Side-chain substitutions in a minibinder against a Streptomyces DUF1203 protein

The target was a DUF1203 domain-containing protein from Streptomyces, with this sequence: MRRADDAGRPPVPVTDEEGGAPLRCCLRRSEPGESIVLVSYAPLRRWAAATGADPGPYDEQGPVFVHARKCAGPAGAELPFTGARRVVRRYSAAGHILGGRLVEDPDGFDAAFAEAFADPEVSLVHVRAVEYGCFLYEVRRG

The starting design was a 66-residue minibinder: GLSAEEYIRLADYLMYLYDDDEEYEIIGISLERVRGNITLAKVTAVDEDGDEVTVVVFYYRPDADQ

In silico complex, binder last:
């Protein structure tokens, strides 16, 4: 059973010889030799569909890695992907970008999230890679 | 805690993402403090083949809301 990604393309599995790919399905890095796929994913569009927002020009989709087969998901409850610097990007309830902040140190995430959610206009935060800008995970106002 | 409606909407979106021809049965919903004010909401479901799938959403939830 094959699933089309958010760009309508079938996933094509590859072997990750080096390992270390950030996997969105289980929120860990791949091990060397795992079978993974690179798919187009539109997290803001999906969030907007759930909330009734219409991001308009801020809508986007981009590459994420997942396991090539169905994945049981994360085993534990940890903040993922803290081993490198990240961007914390803030979104309004309408799905518009309000700004972003670089987090260079794993200890900086608590302050970055607190600063973001201290602004009552912020409904959603994306955590993204710096160099390629890829989506890693989101944090919603709870 | 996270409302039952929020859990259901999250599960429906994640099931929609993975297979529009397949039905999922939700078998578990949990909230776990990750660190600071971040909570992980975890929804566990079983697909038509009997395989478990898990999806997660992080929420920013100050301590007073726990």
């Amino acid at each position: 059973m094959r699933r089309a990604d958010d760009a309508g393309r079938p996933p094509v599995p590859v072997t990750d010889e080096e390992g270390g790919a950030p996997l969105r399905c289980c929120l860990r890095r791949s091990e060397p030799g795992e079978s993974i796929v690179l798919v187009s994913y539109a997290p803001l569009r999906r969030w907007a569909a759930a909330t009734g927002a219409d991001p308009g020009p801020y809508d986007e989709q981009g590459p994420v890695f997942v396991h090539a087969r169905k994945c049981a998901g994360p085993a534990g409850a940890e903040l993922p992907f803290t081993g490198a610097r990240r961007v914390v990007r803030r979104y309004s309830a309408a799905g518009h970008i309000l700004g972003g902040r670089l987090v260079e140190d794993p200890d900086g995430f608590d302050a970055a999230f607190a600063e973001a959610f201290a602004d009552p206009e912020v409904s959603l935060v994306h955590v993204r890679a710096v160099e390629y800008g890829c989506f890693l995970y989101e944090v919603r106002r709870g | 805690g996270l409302s039952a409606e929020e859990y259901i909407r999250l599960a429906d979106y994640l099931m929609y993402l993975y297979d529009d021809d397949e039905e999922y049965e939700i078998i578990g919903i949990s909230l776990e403090r990750v660190r600071g004010n971040i909570t992980l909401a975890k929804v566990t479901a079983v697909d038509e083949d009997g395989d478990e799938v898990t999806v997660v959403v992080f929420y920013y939830r100050p301590d007073a809301d726990q």

All structures and effects here were predicted, and no binding measurements were involved.

The binder's third strand paired with the target's backbone through F58 and Y60. Binder F58 lay against target L27, P80, Y137 and V139, and binder Y60 against target F113, A114 and F117. The other two strands covered target residues 74 to 79, while binder E22 and D47 formed salt bridges with target K70. Each variant was compared with its parent, the best design up to then.

Variant 1. R35L/I38F/R61Y yielded a binder predicted to grip the target less firmly than the parent. Binder R35 had formed a salt bridge with target D110 and a hydrogen bond to the P106 backbone, and leucine could make neither. Binder F38 added contacts with target L79 and V139, while Y61 stayed against target G142. The lost polar contacts were a plausible cause, though no substitution was tried alone.

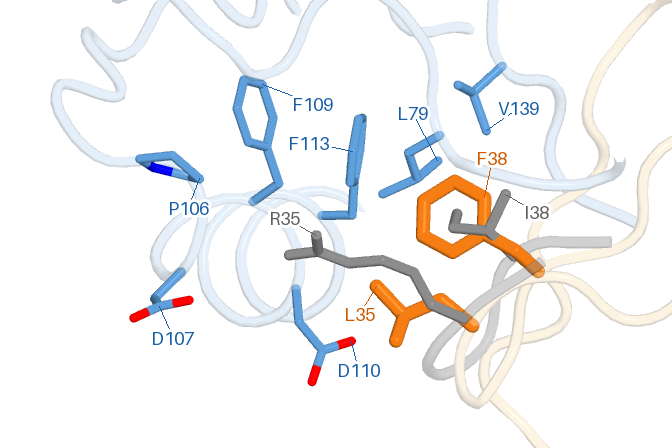
R35L and I38F near target L79, P106, D110 and F113, with old side chains gray, new ones orange and target residues blue. Here and below, any dashes link polar atoms that lie close in one sampled model; the text follows the consensus of the predictions, so the two can differ.

Variant 2. L40M/F58Y was neutral for predicted binding, and the parent was kept. Binder M40 rested on target A77 as leucine had, and Y58 retained the phenylalanine's packing and backbone pairing. The site apparently accommodated an aromatic ring with or without a hydroxyl.

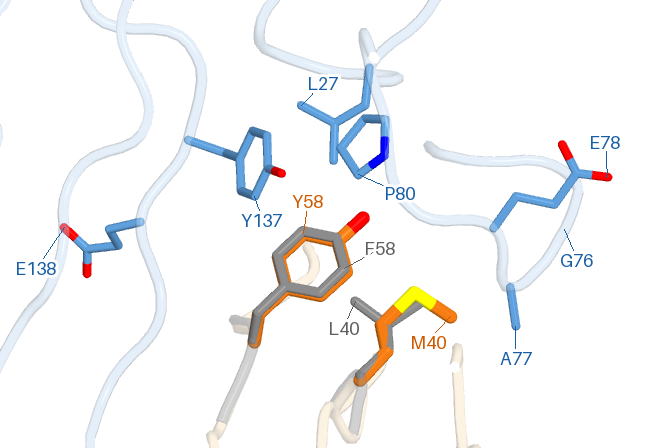
F58Y and L40M with target L27, A77, P80 and Y137.

Variant 3. When K42R was introduced, the predicted verdict was improvement, and this variant became the parent. Binder K42 had hydrogen-bonded to the backbone of target P74, whereas arginine reached both P74 and G76. Its broad guanidinium group can donate to several carbonyls at once, which probably suited this loop. Elsewhere, binder Y18 gained a hydrogen bond to target C71, and binder V56 left target L27.

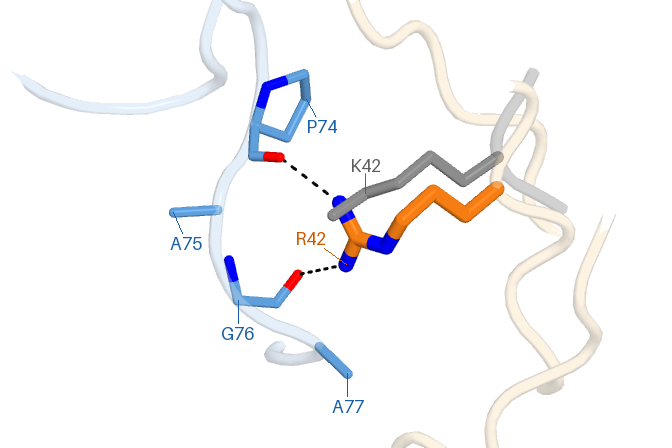
K42R beside target P74, A75, G76 and A77.

Variant 4. Engineered into the parent, T54I/Y59E preserved predicted binding and was not adopted. Binder position 54 kept its bond to target A72, which ran between backbones and needed no particular side chain. Binder E59 still touched target G142 but lost the tyrosine's packing on R140, at no evident net cost.

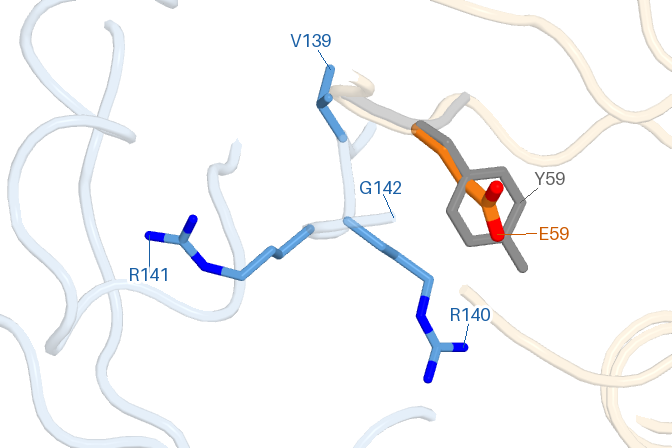
Y59E beside target V139, R140, R141 and G142.

Variant 5. Y16R/D19K gave a binder expected to hold the target about as firmly as the parent, which stayed in place. Binder Y16 had packed against target D6, Y41 and R46 and hydrogen-bonded to the S40 backbone. Arginine made only a backbone hydrogen bond to target R46, and binder K19 found no lasting partner. New contacts from binder Y13 to target R140 may have compensated.

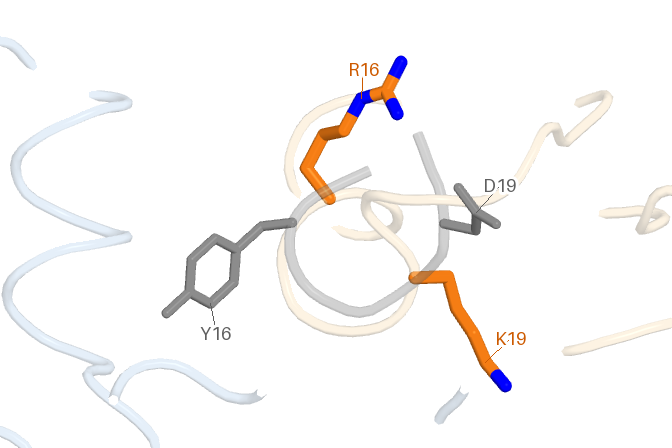
Y16R and D19K, with the old binder overlaid on the new pose and no target residue near enough to draw.

Variant 6. L40K/D47G/F58A was strongly unfavorable for predicted binding. Binder A58 kept the backbone pairing and touched target V139, but lost L27, P80 and Y137. Both binder salt bridges to target K70 disappeared, while binder K40 traded packing on target A77 for a hydrogen bond to G76. Removing the ring probably left a hydrophobic site unfilled, although its share of the damage was not isolated.

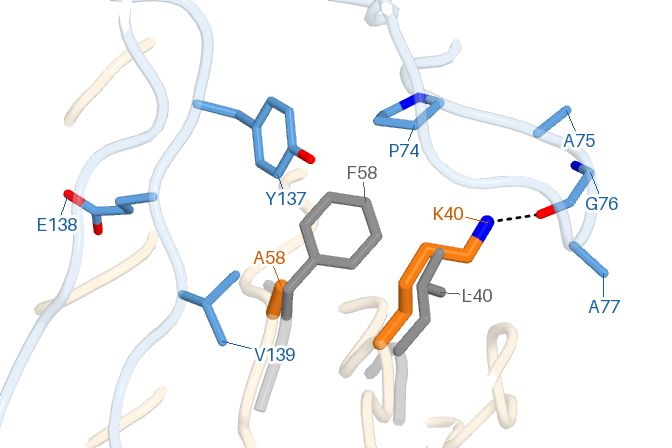
F58A and L40K with target G76, A77, Y137 and V139.

Variant 7. With Y13H/L17M/Y60H, the predicted verdict was no change, and the parent remained. Binder H13 hydrogen-bonded to target Y41 where tyrosine had packed, and position 17 moved from target C25 to Y41. Binder H60 lost target A114 but kept F113, F117 and the backbone pairing, suggesting that a smaller ring could serve there.

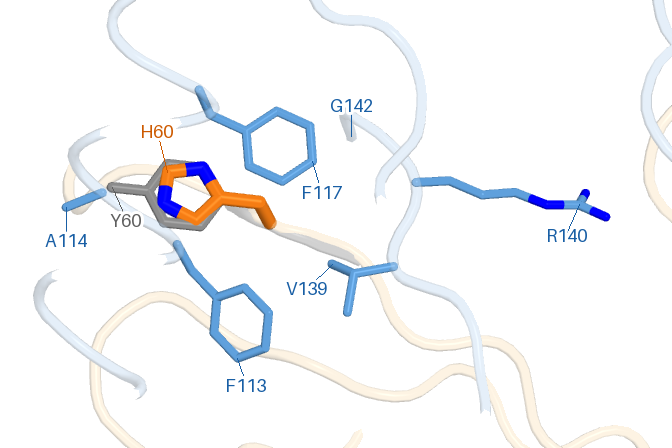
Y60H against target F113, A114 and F117.

Variant 8. Y16S/V56R/F58T greatly loosened predicted binding. The variant could not be placed on the target with confidence, so its contacts could not be read. It had lost two aromatic rings and put a long, charged side chain where binder V56 had met target P74. As in variant 6, a large setback accompanied a small residue at position 58, again among other changes.

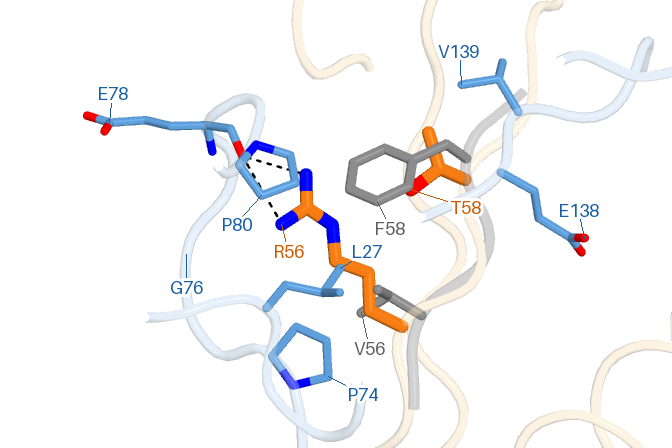
F58T and V56R with target L27, P74, P80 and V139.

Variant 9. L17A/E22A/R42Q produced a binder with a weaker predicted grip than the parent's. Binder A17 lost the packing on target C25, and A22 lost the salt bridge to target K70. Binder Q42 only grazed the loop whose backbone arginine had bonded at P74 and G76. Given variant 3, losing that arginine was a likely contributor.

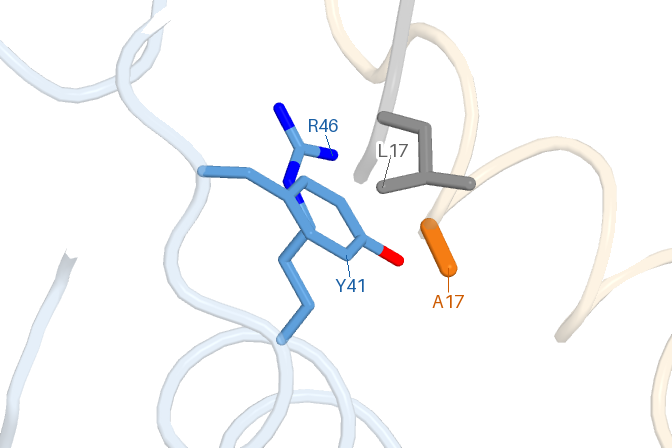
L17A near target Y41 and R46, with the old binder overlaid on the new pose.

Variant 10. Y16M/D19Q was predicted to be neutral for binding and was set aside. Binder M16 gave up the tyrosine's contacts and merely brushed target R3, to which binder Q19 made a backbone hydrogen bond. Together with variant 5, this suggested that tyrosine at 16 was replaceable despite its extensive contacts.

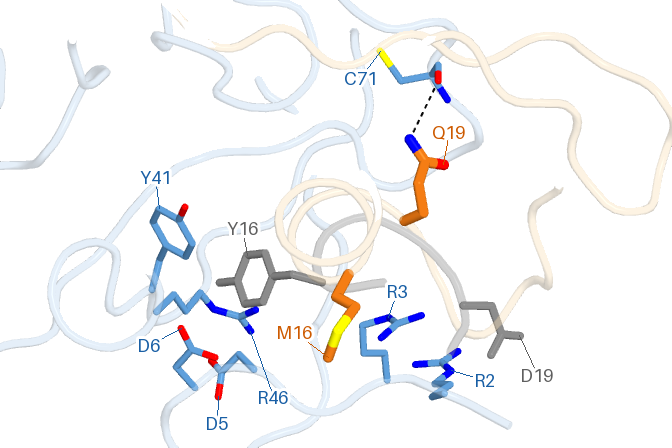
Y16M and D19Q with target R2, R3, D6, Y41 and R46.

Variant 11. Introducing V56A brought a verdict of impaired binding in the prediction. Binder V56 had rested on target P74, but alanine held no consistent contact. The pose shifted, with binder E32 and V34 leaving target A77 and binder L14 meeting target C25 and G73. Valine's branched side chain probably helped seat the sheet against the proline.

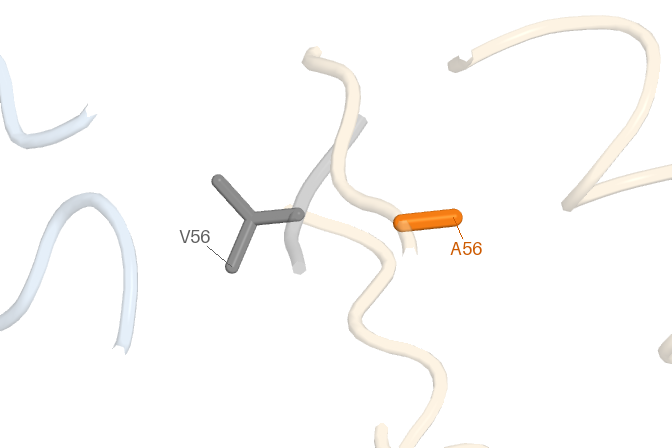
V56A, with the old binder overlaid on the new pose and no target residue within drawing range.

Variant 12. Placed in the parent, R9Q maintained predicted binding and was not retained. Binder R9 had scarcely reached target R46, while glutamine packed on target A50. Removing a positive charge near an arginine might have been expected to help, but brought no clear gain.

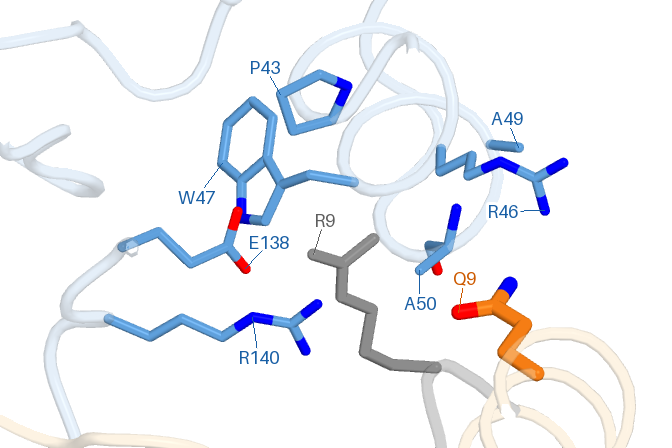
R9Q near target R46, A50 and R140.

Variant 13. E22D yielded a binder modelled to grip about as firmly as the parent, which was kept. Aspartate, shorter by one methylene, lost the salt bridge to target K70. That bridge seemed dispensable, perhaps because exposed ion pairs compete with water.

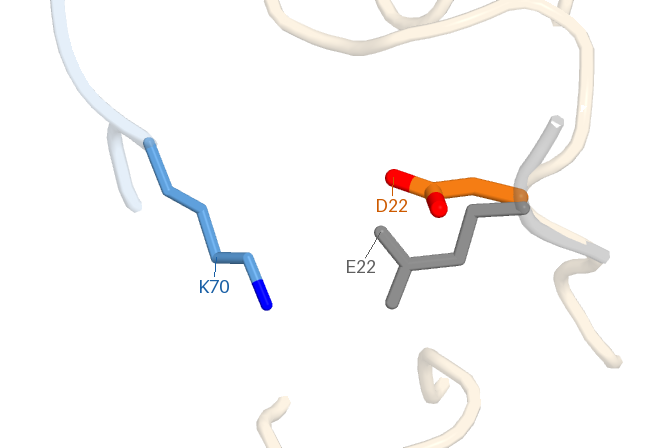
E22D and target K70.

Variant 14. D21S/V53I was neutral in its computed effect on binding and was not carried forward. Binder D21 had only skimmed target R3, and serine made no persistent contact. Position 53 stayed at the fringe of target C71 and A72. Binder Y18 lost its contacts with target K70 and C71, so these also appeared expendable.

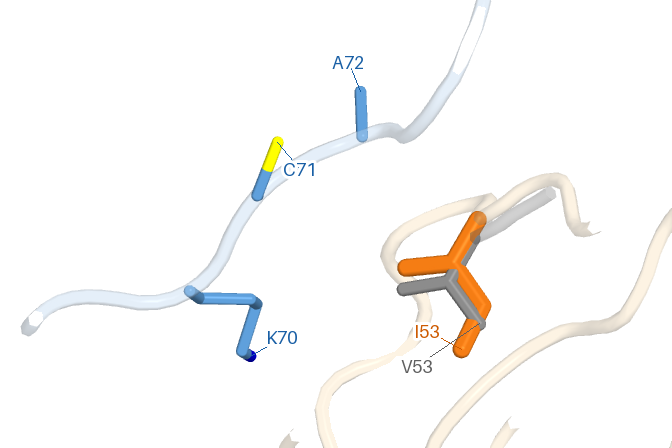
V53I beside target K70, C71 and A72.

Variant 15. Once Y60V was introduced, the predicted verdict was impairment. Binder V60 kept the backbone bonds to target R140 and G142 and still touched F117, but lost F113 and A114. Histidine had also lost A114 in variant 7 without evident penalty, so a ring reaching target F113 was probably what mattered.

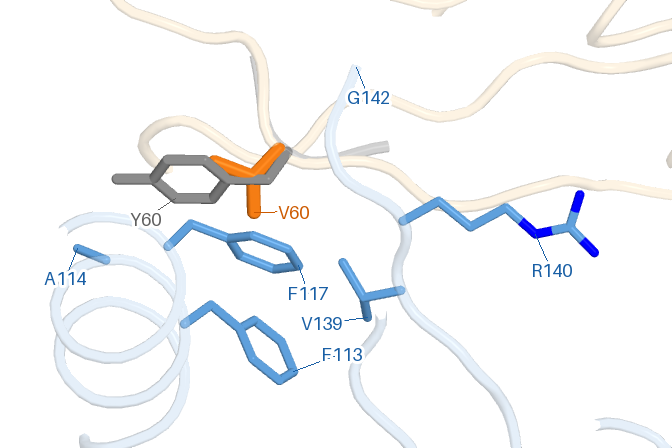
Y60V facing target F113, A114 and F117.

Variant 16. Engineered together, R9Q/Y16F/L40Q tightened predicted binding, and the variant became the parent. Binder Q9 packed on target A50 and hydrogen-bonded to R140. Binder F16 lost the tyrosine's contacts with target D6 and S40 but reached the hydrophobic V39 and V64 while keeping Y41 and R46. Binder Q40 stayed on target A77 and added a hydrogen bond to the G76 backbone. R9Q alone had been neutral, so the gain presumably needed at least one of the other substitutions.

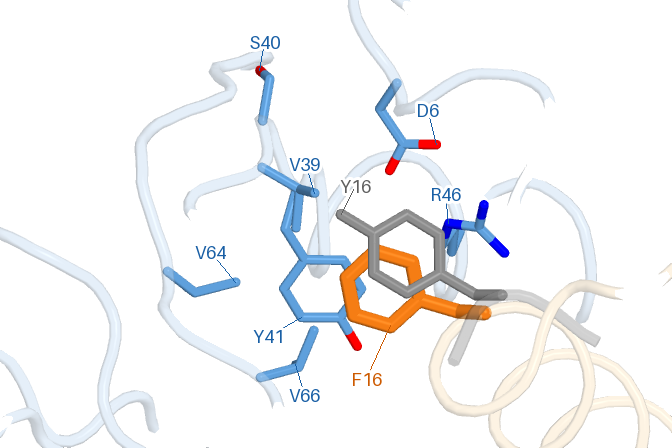
Y16F among target V39, Y41, R46, V64 and V66.

Variant 17. D19G/T54S yielded a binder predicted to grip more firmly still, and it replaced the parent. Binder S54 hydrogen-bonded to the backbone of target A72, which threonine had only lightly touched in the parent. Binder G19 remained marginal, but its neighbors D20 and D21 gained hydrogen bonds to target M1. Glycine's flexibility may have let the loop settle there, though the two substitutions were not separated.

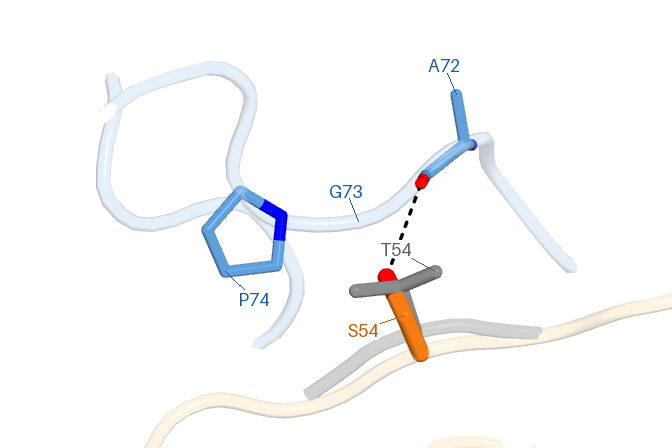
T54S beside target A72, G73 and P74.

Variant 17 was the best design overall, with a confidently modelled interface and far better predicted binding than the start. It carried R9Q/Y16F/D19G/L40Q/K42R/T54S: GLSAEEYIQLADYLMFLYGDDEEYEIIGISLERVRGNITQARVTAVDEDGDEVSVVVFYYRPDADQ

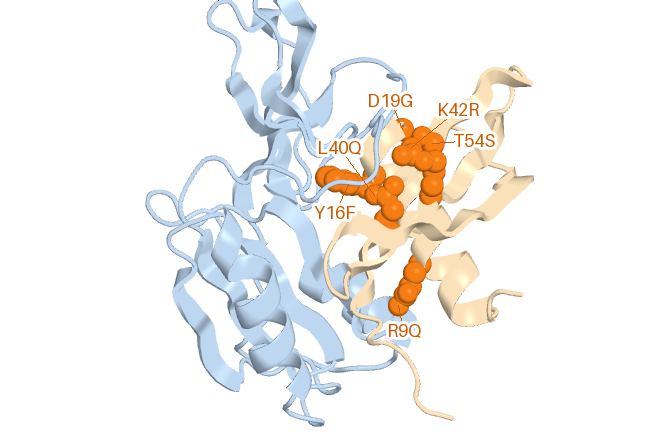
The whole final complex, with the target pale blue, the binder pale orange and side chains that differ from the start as orange spheres.

Against this target, the predictions favored a paired third strand with well-packed side chains: valine at binder position 56 on target P74, phenylalanine or tyrosine at 58 among target L27, P80, Y137 and V139, and a ring at 60 against target F113 and F117. They also favored hydrogen-bond donors facing the target's loop backbone, most clearly arginine at binder 42. Glutamine at 40 and serine at 54 played similar roles, but helped only as parts of combinations, as did phenylalanine at 16 and glycine at 19. Binder R35, paired with target D110, appeared worth keeping, whereas the salt bridge from binder E22 was optional. The changes to avoid were shrinking position 56 to alanine, replacing the ring at 60 with valine and, judging from combined substitutions, placing a small residue at 58 or giving up the arginine at 42.